# Mutating a minibinder against a bacterial SnoaL-like domain-containing protein

The target is a bacterial SnoaL-like domain-containing protein: MMAGTTEQRLARVEAQLAIGQLPMRYALAVDQRDLDAWVALFVPDVDLGRHGRGREALRAYIEPQLRWFYRSVHLLAGHRIELGPDGTATGQVYCRAEHEVGDRWIVMAIRYDDSYRLVDGEWLFERRRERHWYAADVAEHPQFVGFDSWGTGGPPALPGADRAWHGFWAGEPDAPTHRPVRG

The starting minibinder is: RSNVISAMLLLRLAYQVAREYADAPDDEAERALRRALAEELDDDDPEAAEFAIRFLRHLRRVDRARRA

Computed backbone of the complex, before any changes:
């Protein structure tokens, strides 16, 4: 339900549509190796910590990675968007990513946690952080990529990072936990 | 702190260590990866570091299984 003047409601719809394009433009730029298109998706003052600030630093950061993998594909699913005040927004996107490196094919299940900012009339990425369920050589079942250490003392691995997950399984003595069959 | 961390960086570093340290003990390979990550990641990003370490362990298990 949208409240406000007609102009305010239209601005929110336009923001939703523009922000909605950003994950697809990101995925296409990466998979096409279009560095110019990719860096242009980020705010001009993007902060990379020890890697610097700005789009020039961003290009220097990403280009070696893009040259390391021959083919990649980023298959996106959904896009939760929350508009904030003063030209800000956040989002979440699911992604099945695949990367070719040598004789290996690597698959990943990713949730992107995004922040967006309106800059001179254009919505851009301000922050994109990845959280993972797994990354695995496609020749192996994902159960063997350390799911047995899932959520115990380490940084968030999905789904263990989510409070609802723990609540759902609380008090379940017969939860179907995994057990590696090799080893 | 960086607003952009690519899984590709993490995969690349883990893969390079798996290749270079293929014959080394696990603890030596993992120390090498942590050293490489320290040069690339901010100190307060343990999620990225743990992901990379898990992936290295996976690659080494796959390689051992193929050699057996």
């Amino acid at each position: 339900m949208m409240a406000g003047t007609t102009e305010q409601r239209l601005a929110r719809v336009e923001a939703q549509l523009a922000i909605g394009q950003l994950p697809m433009r990101y995925a296409l730029a990466v998979d096409q190796r279009d560095l110019d298109a990719w860096v242009a998706l980020f705010v001009p003052d993007v902060d990379l910590g020890r890697h610097g600030r700005g789009r020039e630093a961003l290009r220097a950061y990403i280009e070696p990675q893009l040259r390391w993998f021959y083919r990649s594909v980023h298959l996106l699913a959904g896009h939760r968007i929350e508009l904030g005040p003063d030209g800000t927004a956040t989002g979440q996107v699911y992604c099945r990513a695949e990367h070719e490196v040598g004789d290996r094919w690597i698959v990943m299940a990713i949730r992107y946690d995004d922040s967006y900012r309106l800059v001179d009339g254009e919505w851009l990425f301000e922050r994109r952080r990845e959280r993972h369920w797994y990354a695995a050589d496609v020749a192996e079942h994902p159960q063997f990529v350390g799911f047995d250490s899932w959520g115990t003392g380490g940084p968030p691995a999905l789904p263990g990072a989510d409070r609802a997950w723990h609540g759902f399984w609380a008090g379940e003595p017969d939860a179907p936990t995994h057990r590696p069959v090799r080893g | 702190r960086s607003n952009v961390i690519s899984a590709m960086l993490l995969l690349r570093l883990a893969y390079q260590v798996a290749r270079e340290y293929a014959d080394a003990p696990d603890d030596e390979a993992e120390r090498a990866l942590r050293r490489a990550l320290a040069e690339e990641l901010d100190d307060d990003d343990p999620e990225a570091a743990e992901f990379a370490i898990r992936f290295l362990r996976h690659l080494r298990r796959v390689d051992r299984a193929r050699r057996a």

All structures and binding effects here are computational predictions, not experimental measurements.

## E40N

What does E40N do in the binder's second helix? The predicted effect is neutral, so the starting design stays. Both residues hydrogen-bond to target H51 through their backbone, which probably makes the side chain unimportant.

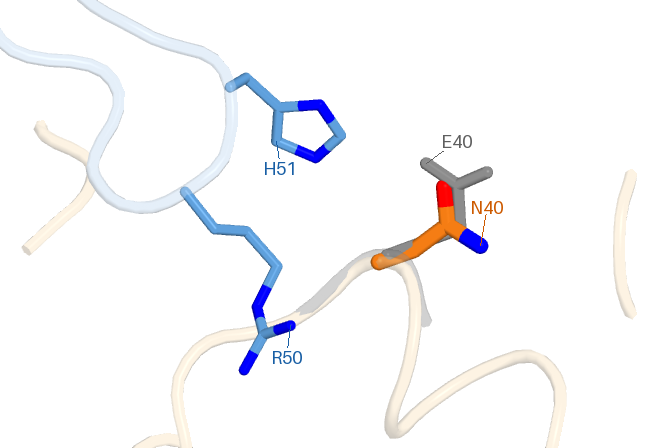
E40N beside target R50 and H51, with the old side chain gray, the new one orange and target residues blue. The close-ups each come from a single predicted structure, whose polar contacts are dashed; the discussion ignores those that don't recur across predictions.

## V4M/L9D/R61Q

How does V4M/L9D/R61Q fare? It is expected to reduce affinity and is dropped. Originally, V4 in the binder's opening loop touches target F42, L48 and L58; first-helix L9 touches target Y61 and Q65; and third-helix R61 bonds to target F144's backbone. The mutant cannot be placed reliably, so contacts cannot assign blame.

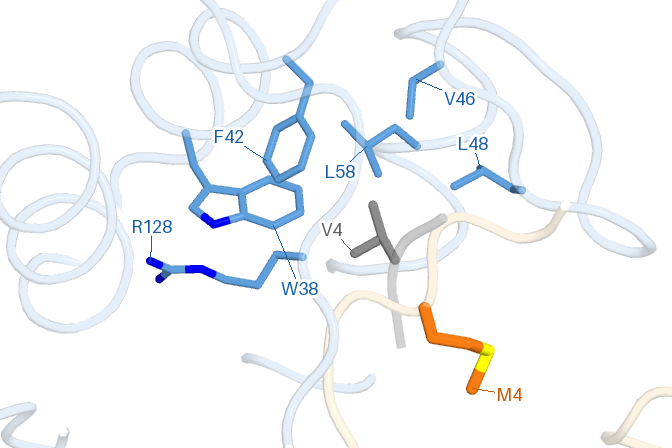
V4M among target W38, F42, L48 and L58.

## N3D/E40Q

Does N3D/E40Q matter? It comes out level in the prediction and is not kept. Binder D3 retains backbone bonds to target D47 and R128, but loses the bond to target E126 and brings like charge near D47. Binder Q40 still bonds to target H51. The preserved backbone bonds may explain the tolerance.

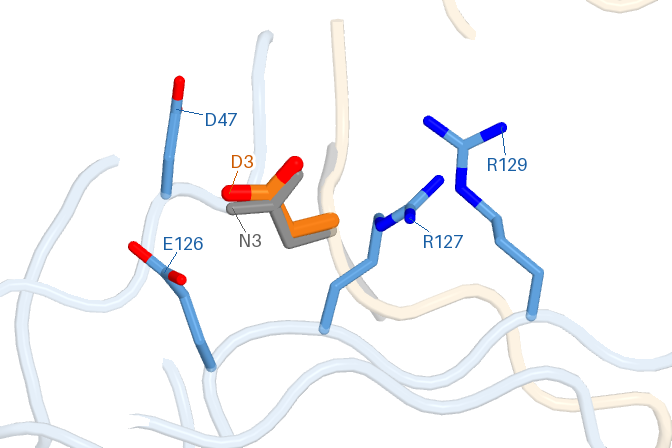
N3D with target D47, E126, R127 and R129.

## A7I

What about a larger first-helix side chain, A7I? Predicted affinity holds steady, and alanine stays. Isoleucine extends packing from target M108 to E130 and H132, but its backbone bond to E130 disappears, as does binder E47's salt bridge with target R131. Gains and losses may cancel.

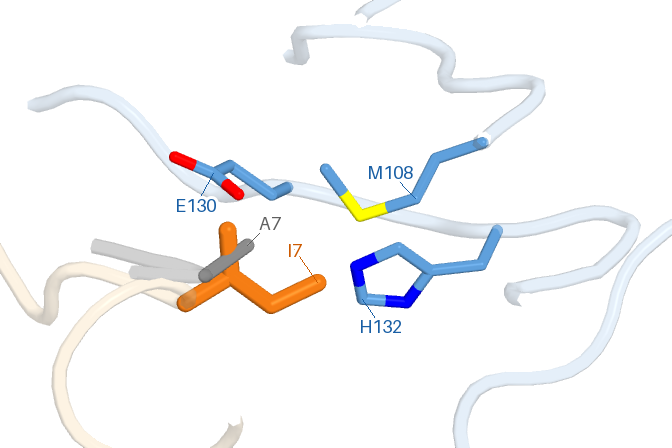
A7I against target M108, E130 and H132.

## R61L

What happens with R61L in the third helix? It is predicted to be harmless, and is not adopted. Arginine bonds to target F144's backbone, whereas leucine makes no lasting contact, so that bond appears dispensable.

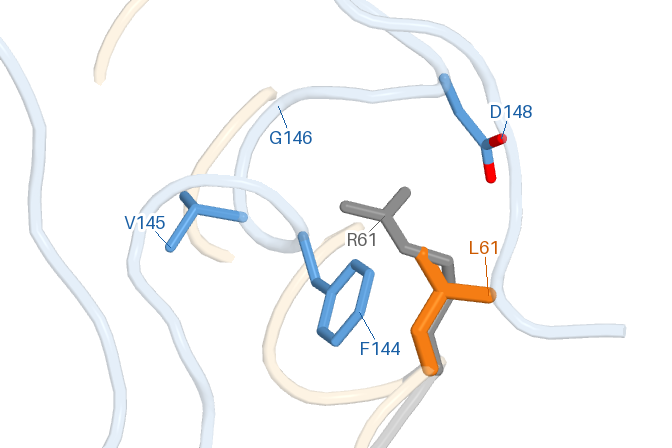
R61L near target F144, V145, G146 and D148.

## D42T

And D42T, in the loop after the second helix? The score shows a tie, so aspartate remains. Threonine trades a salt bridge and hydrogen bond with target R50 for contact with target L48 and Y61, apparently an even exchange.

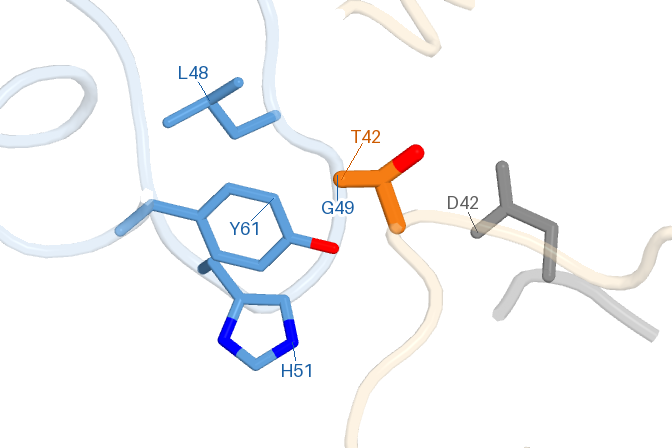
D42T near target L48, G49, H51 and Y61, with the old binder overlaid on the new pose.

## I5D

What follows when I5D adds charge to the opening loop? It is expected to enhance affinity and becomes the best design so far. Isoleucine simply rests against target R129. Aspartate adds a salt bridge to it and hydrogen bonds to the backbone of target R128 and E130, suggesting that this strand suits a polar partner.

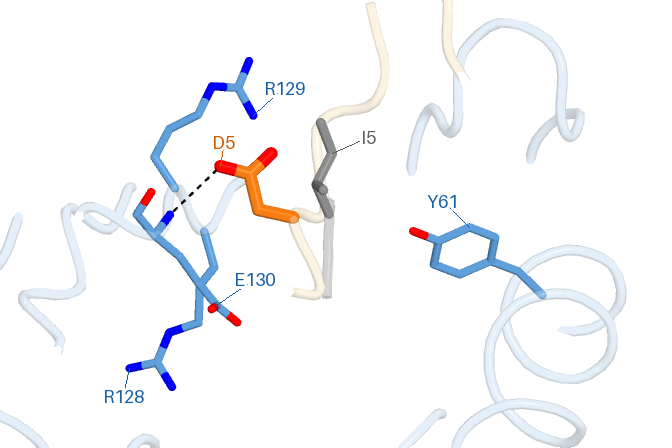
I5D beside target Y61, R128, R129 and E130.

## S2F/D5Q/R12M

Where does S2F/D5Q/R12M land? It comes out behind in the prediction and is discarded. Binder F2 adds contact with target H51 and Y61, but binder Q5 loses the salt bridge to target R129, and first-helix M12 loses the hydrogen bond to target Q65. Either loss might matter, though no mutation is isolated.

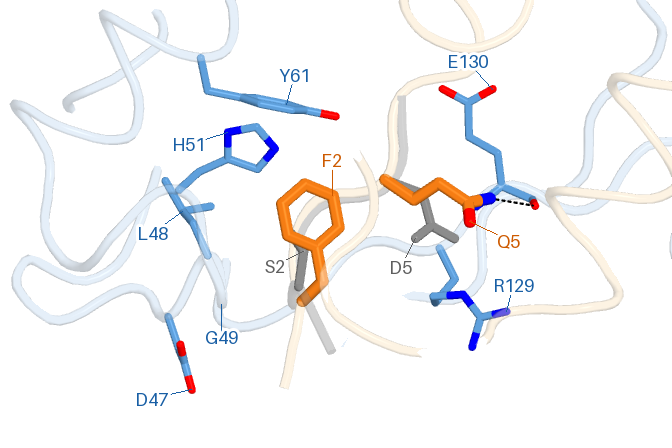
S2F and D5Q with target L48, H51, Y61, R129 and E130.

## D5V

What of D5V alone? The predicted effect is negative, so binder D5 stays. Valine only grazes target Y61, R128 and E130, and the loss of aspartate's polar bonds is the likely cost.

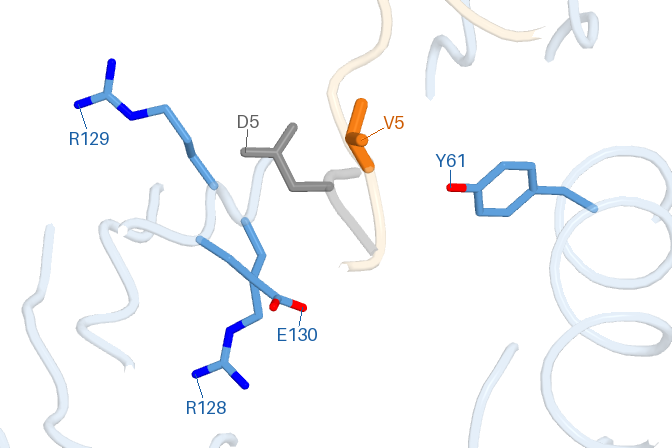
D5V near target Y61, R128, R129 and E130.

## D63Q

Does D63Q in the third helix change anything? Expected affinity is about the same, and the mutant is set aside. A hydrogen bond replaces the salt bridge to target R104, so charge seems optional here.

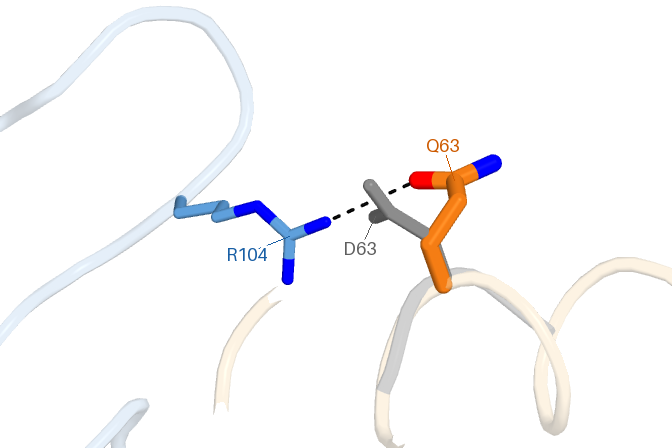
D63Q facing target R104.

## S6E/A22P

How does S6E/A22P compare? It is superior by the score, and both mutations carry forward. At the start of the first helix, serine only brushes the target, while glutamate makes a backbone bond to target E130 despite their like charges. Binder loop position 22 has no stable contact either way.

Nearby, binder V4 gains target W38 and Y61, and binder D5 exchanges its salt bridge for a hydrogen bond to target Y26. The loop may sit better, but neither mutation can be credited alone.

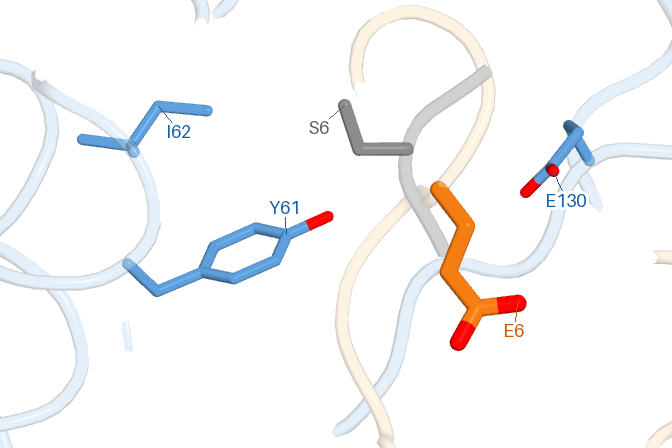
S6E beside target Y61, I62 and E130.

## N3Y/D63E

What does N3Y/D63E bring? The prediction hardly moves, and neither mutation is kept. Binder Y3 preserves the backbone bonds to target D47 and R128, and binder E63 preserves the salt bridge to target R104, which may be why so little changes.

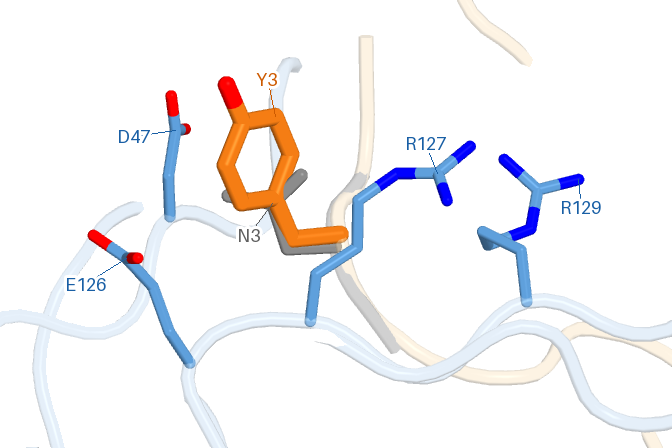
N3Y with target D47, E126, R127 and R129.

## A65R

What about A65R, late in the third helix? Its predicted effect is neutral, leaving the best design so far unchanged. Alanine has no regular partner, while arginine forms a salt bridge with target E140. A new contact need not improve a design.

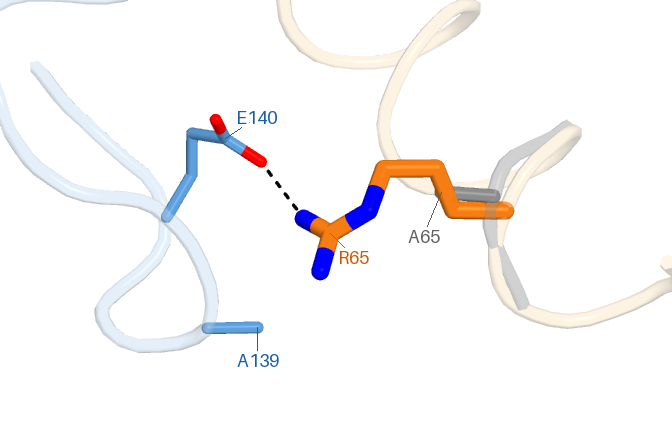
A65R near target A139 and E140.

## V4W

How does the opening loop take V4W? It is predicted to be very harmful and is rejected. Valine nestles among target W38, F42, L48, L58 and Y61. Tryptophan reaches target V46 but loses W38, F42 and Y61, and binder N3 loses its backbone bond to target D47. The ring is probably too large for this hydrophobic pocket.

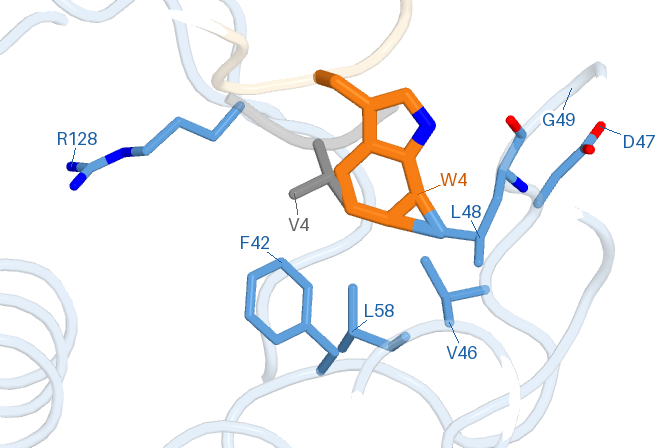
V4W among target F42, V46, D47, L48 and L58.

## E40Q

What does E40Q do by itself? It ties in the prediction, so glutamate stays. The side-chain hydrogen bond to target H51 goes while the backbone bond persists, as it does in every variant at binder position 40.

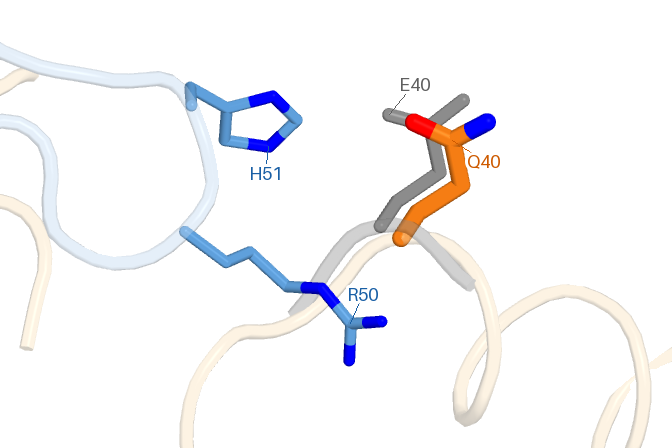
E40Q beside target R50 and H51.

## R1G/N3D/D5V

And R1G/N3D/D5V, all in the opening loop? This mutant is far inferior by the score and is dropped. Binder G1 leaves target R129, and binder D3 gains a salt bridge to target R127 but loses its backbone pairing. Binder V5 forfeits hydrogen bonds to target Y26 and Y112, while neighboring V4 loses much of its pocket. The loop seems to loosen, though each mutation's share is unknown.

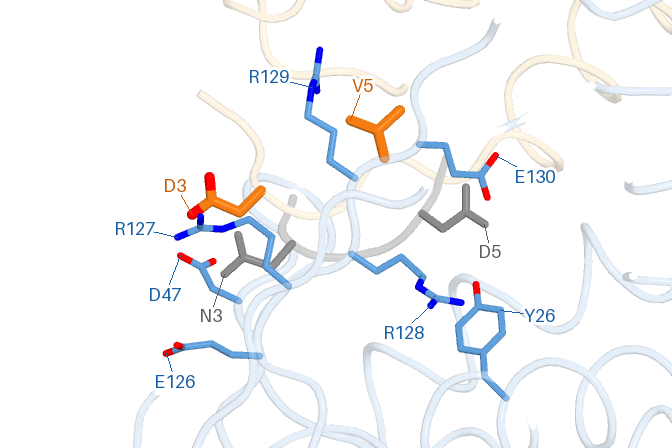
N3D and D5V with target Y26, D47, R127, R128 and E130.

## Y15F/D45E/A65R

What is the effect of Y15F/D45E/A65R? It comes out ahead in the prediction, and all three are kept. First-helix F15 retains target W68, V101 and R104 and adds I106, perhaps fitting this largely nonpolar patch better without the hydroxyl. Binder loop position 45 stays without a firm contact, and binder R65 again pairs with target E140. A65R alone is neutral, so the gain presumably involves the other mutations or the combination.

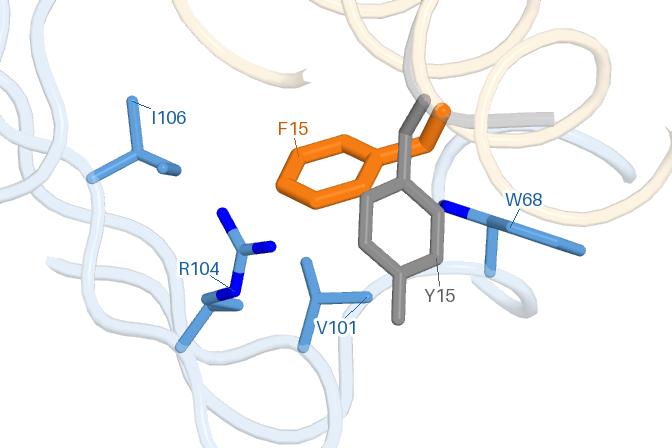
Y15F against target W68, V101, R104 and I106.

## What this target wants from a binder

The overall best design, I5D/S6E/Y15F/A22P/D45E/A65R, is predicted to bind far better than the start: RSNVDEAMLLLRLAFQVAREYPDAPDDEAERALRRALAEELDDDEPEAAEFAIRFLRHLRRVDRRRRA

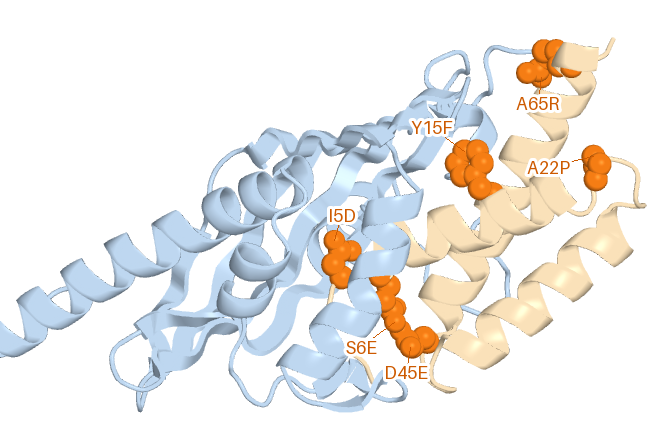
The final complex, with the target pale blue, the binder pale orange and side chains that differ from the start as orange spheres.

The predictions favor an opening loop whose backbone pairs with target D47 and R128. They favor compact, hydrophobic valine at binder position 4, in the pocket of target W38, F42, L48, L58 and Y61. At binder position 5 they favor aspartate, probably for its short, hydrogen-bonding side chain, since later improvements come without its salt bridge.

The favored model also places hydrophobic binder M8, L11 and F15 across target W68, F69, I106 and M108, and aromatic binder F51 and F55 around target A135, though none is tested alone. Binder positions 3, 7, 40, 42, 61 and 63 each tolerate some substitution, and peripheral salt bridges appear to count for little individually. The predictions argue against a bulky ring at binder position 4, a hydrophobic residue at position 5, and combinations that break the loop's backbone pairing.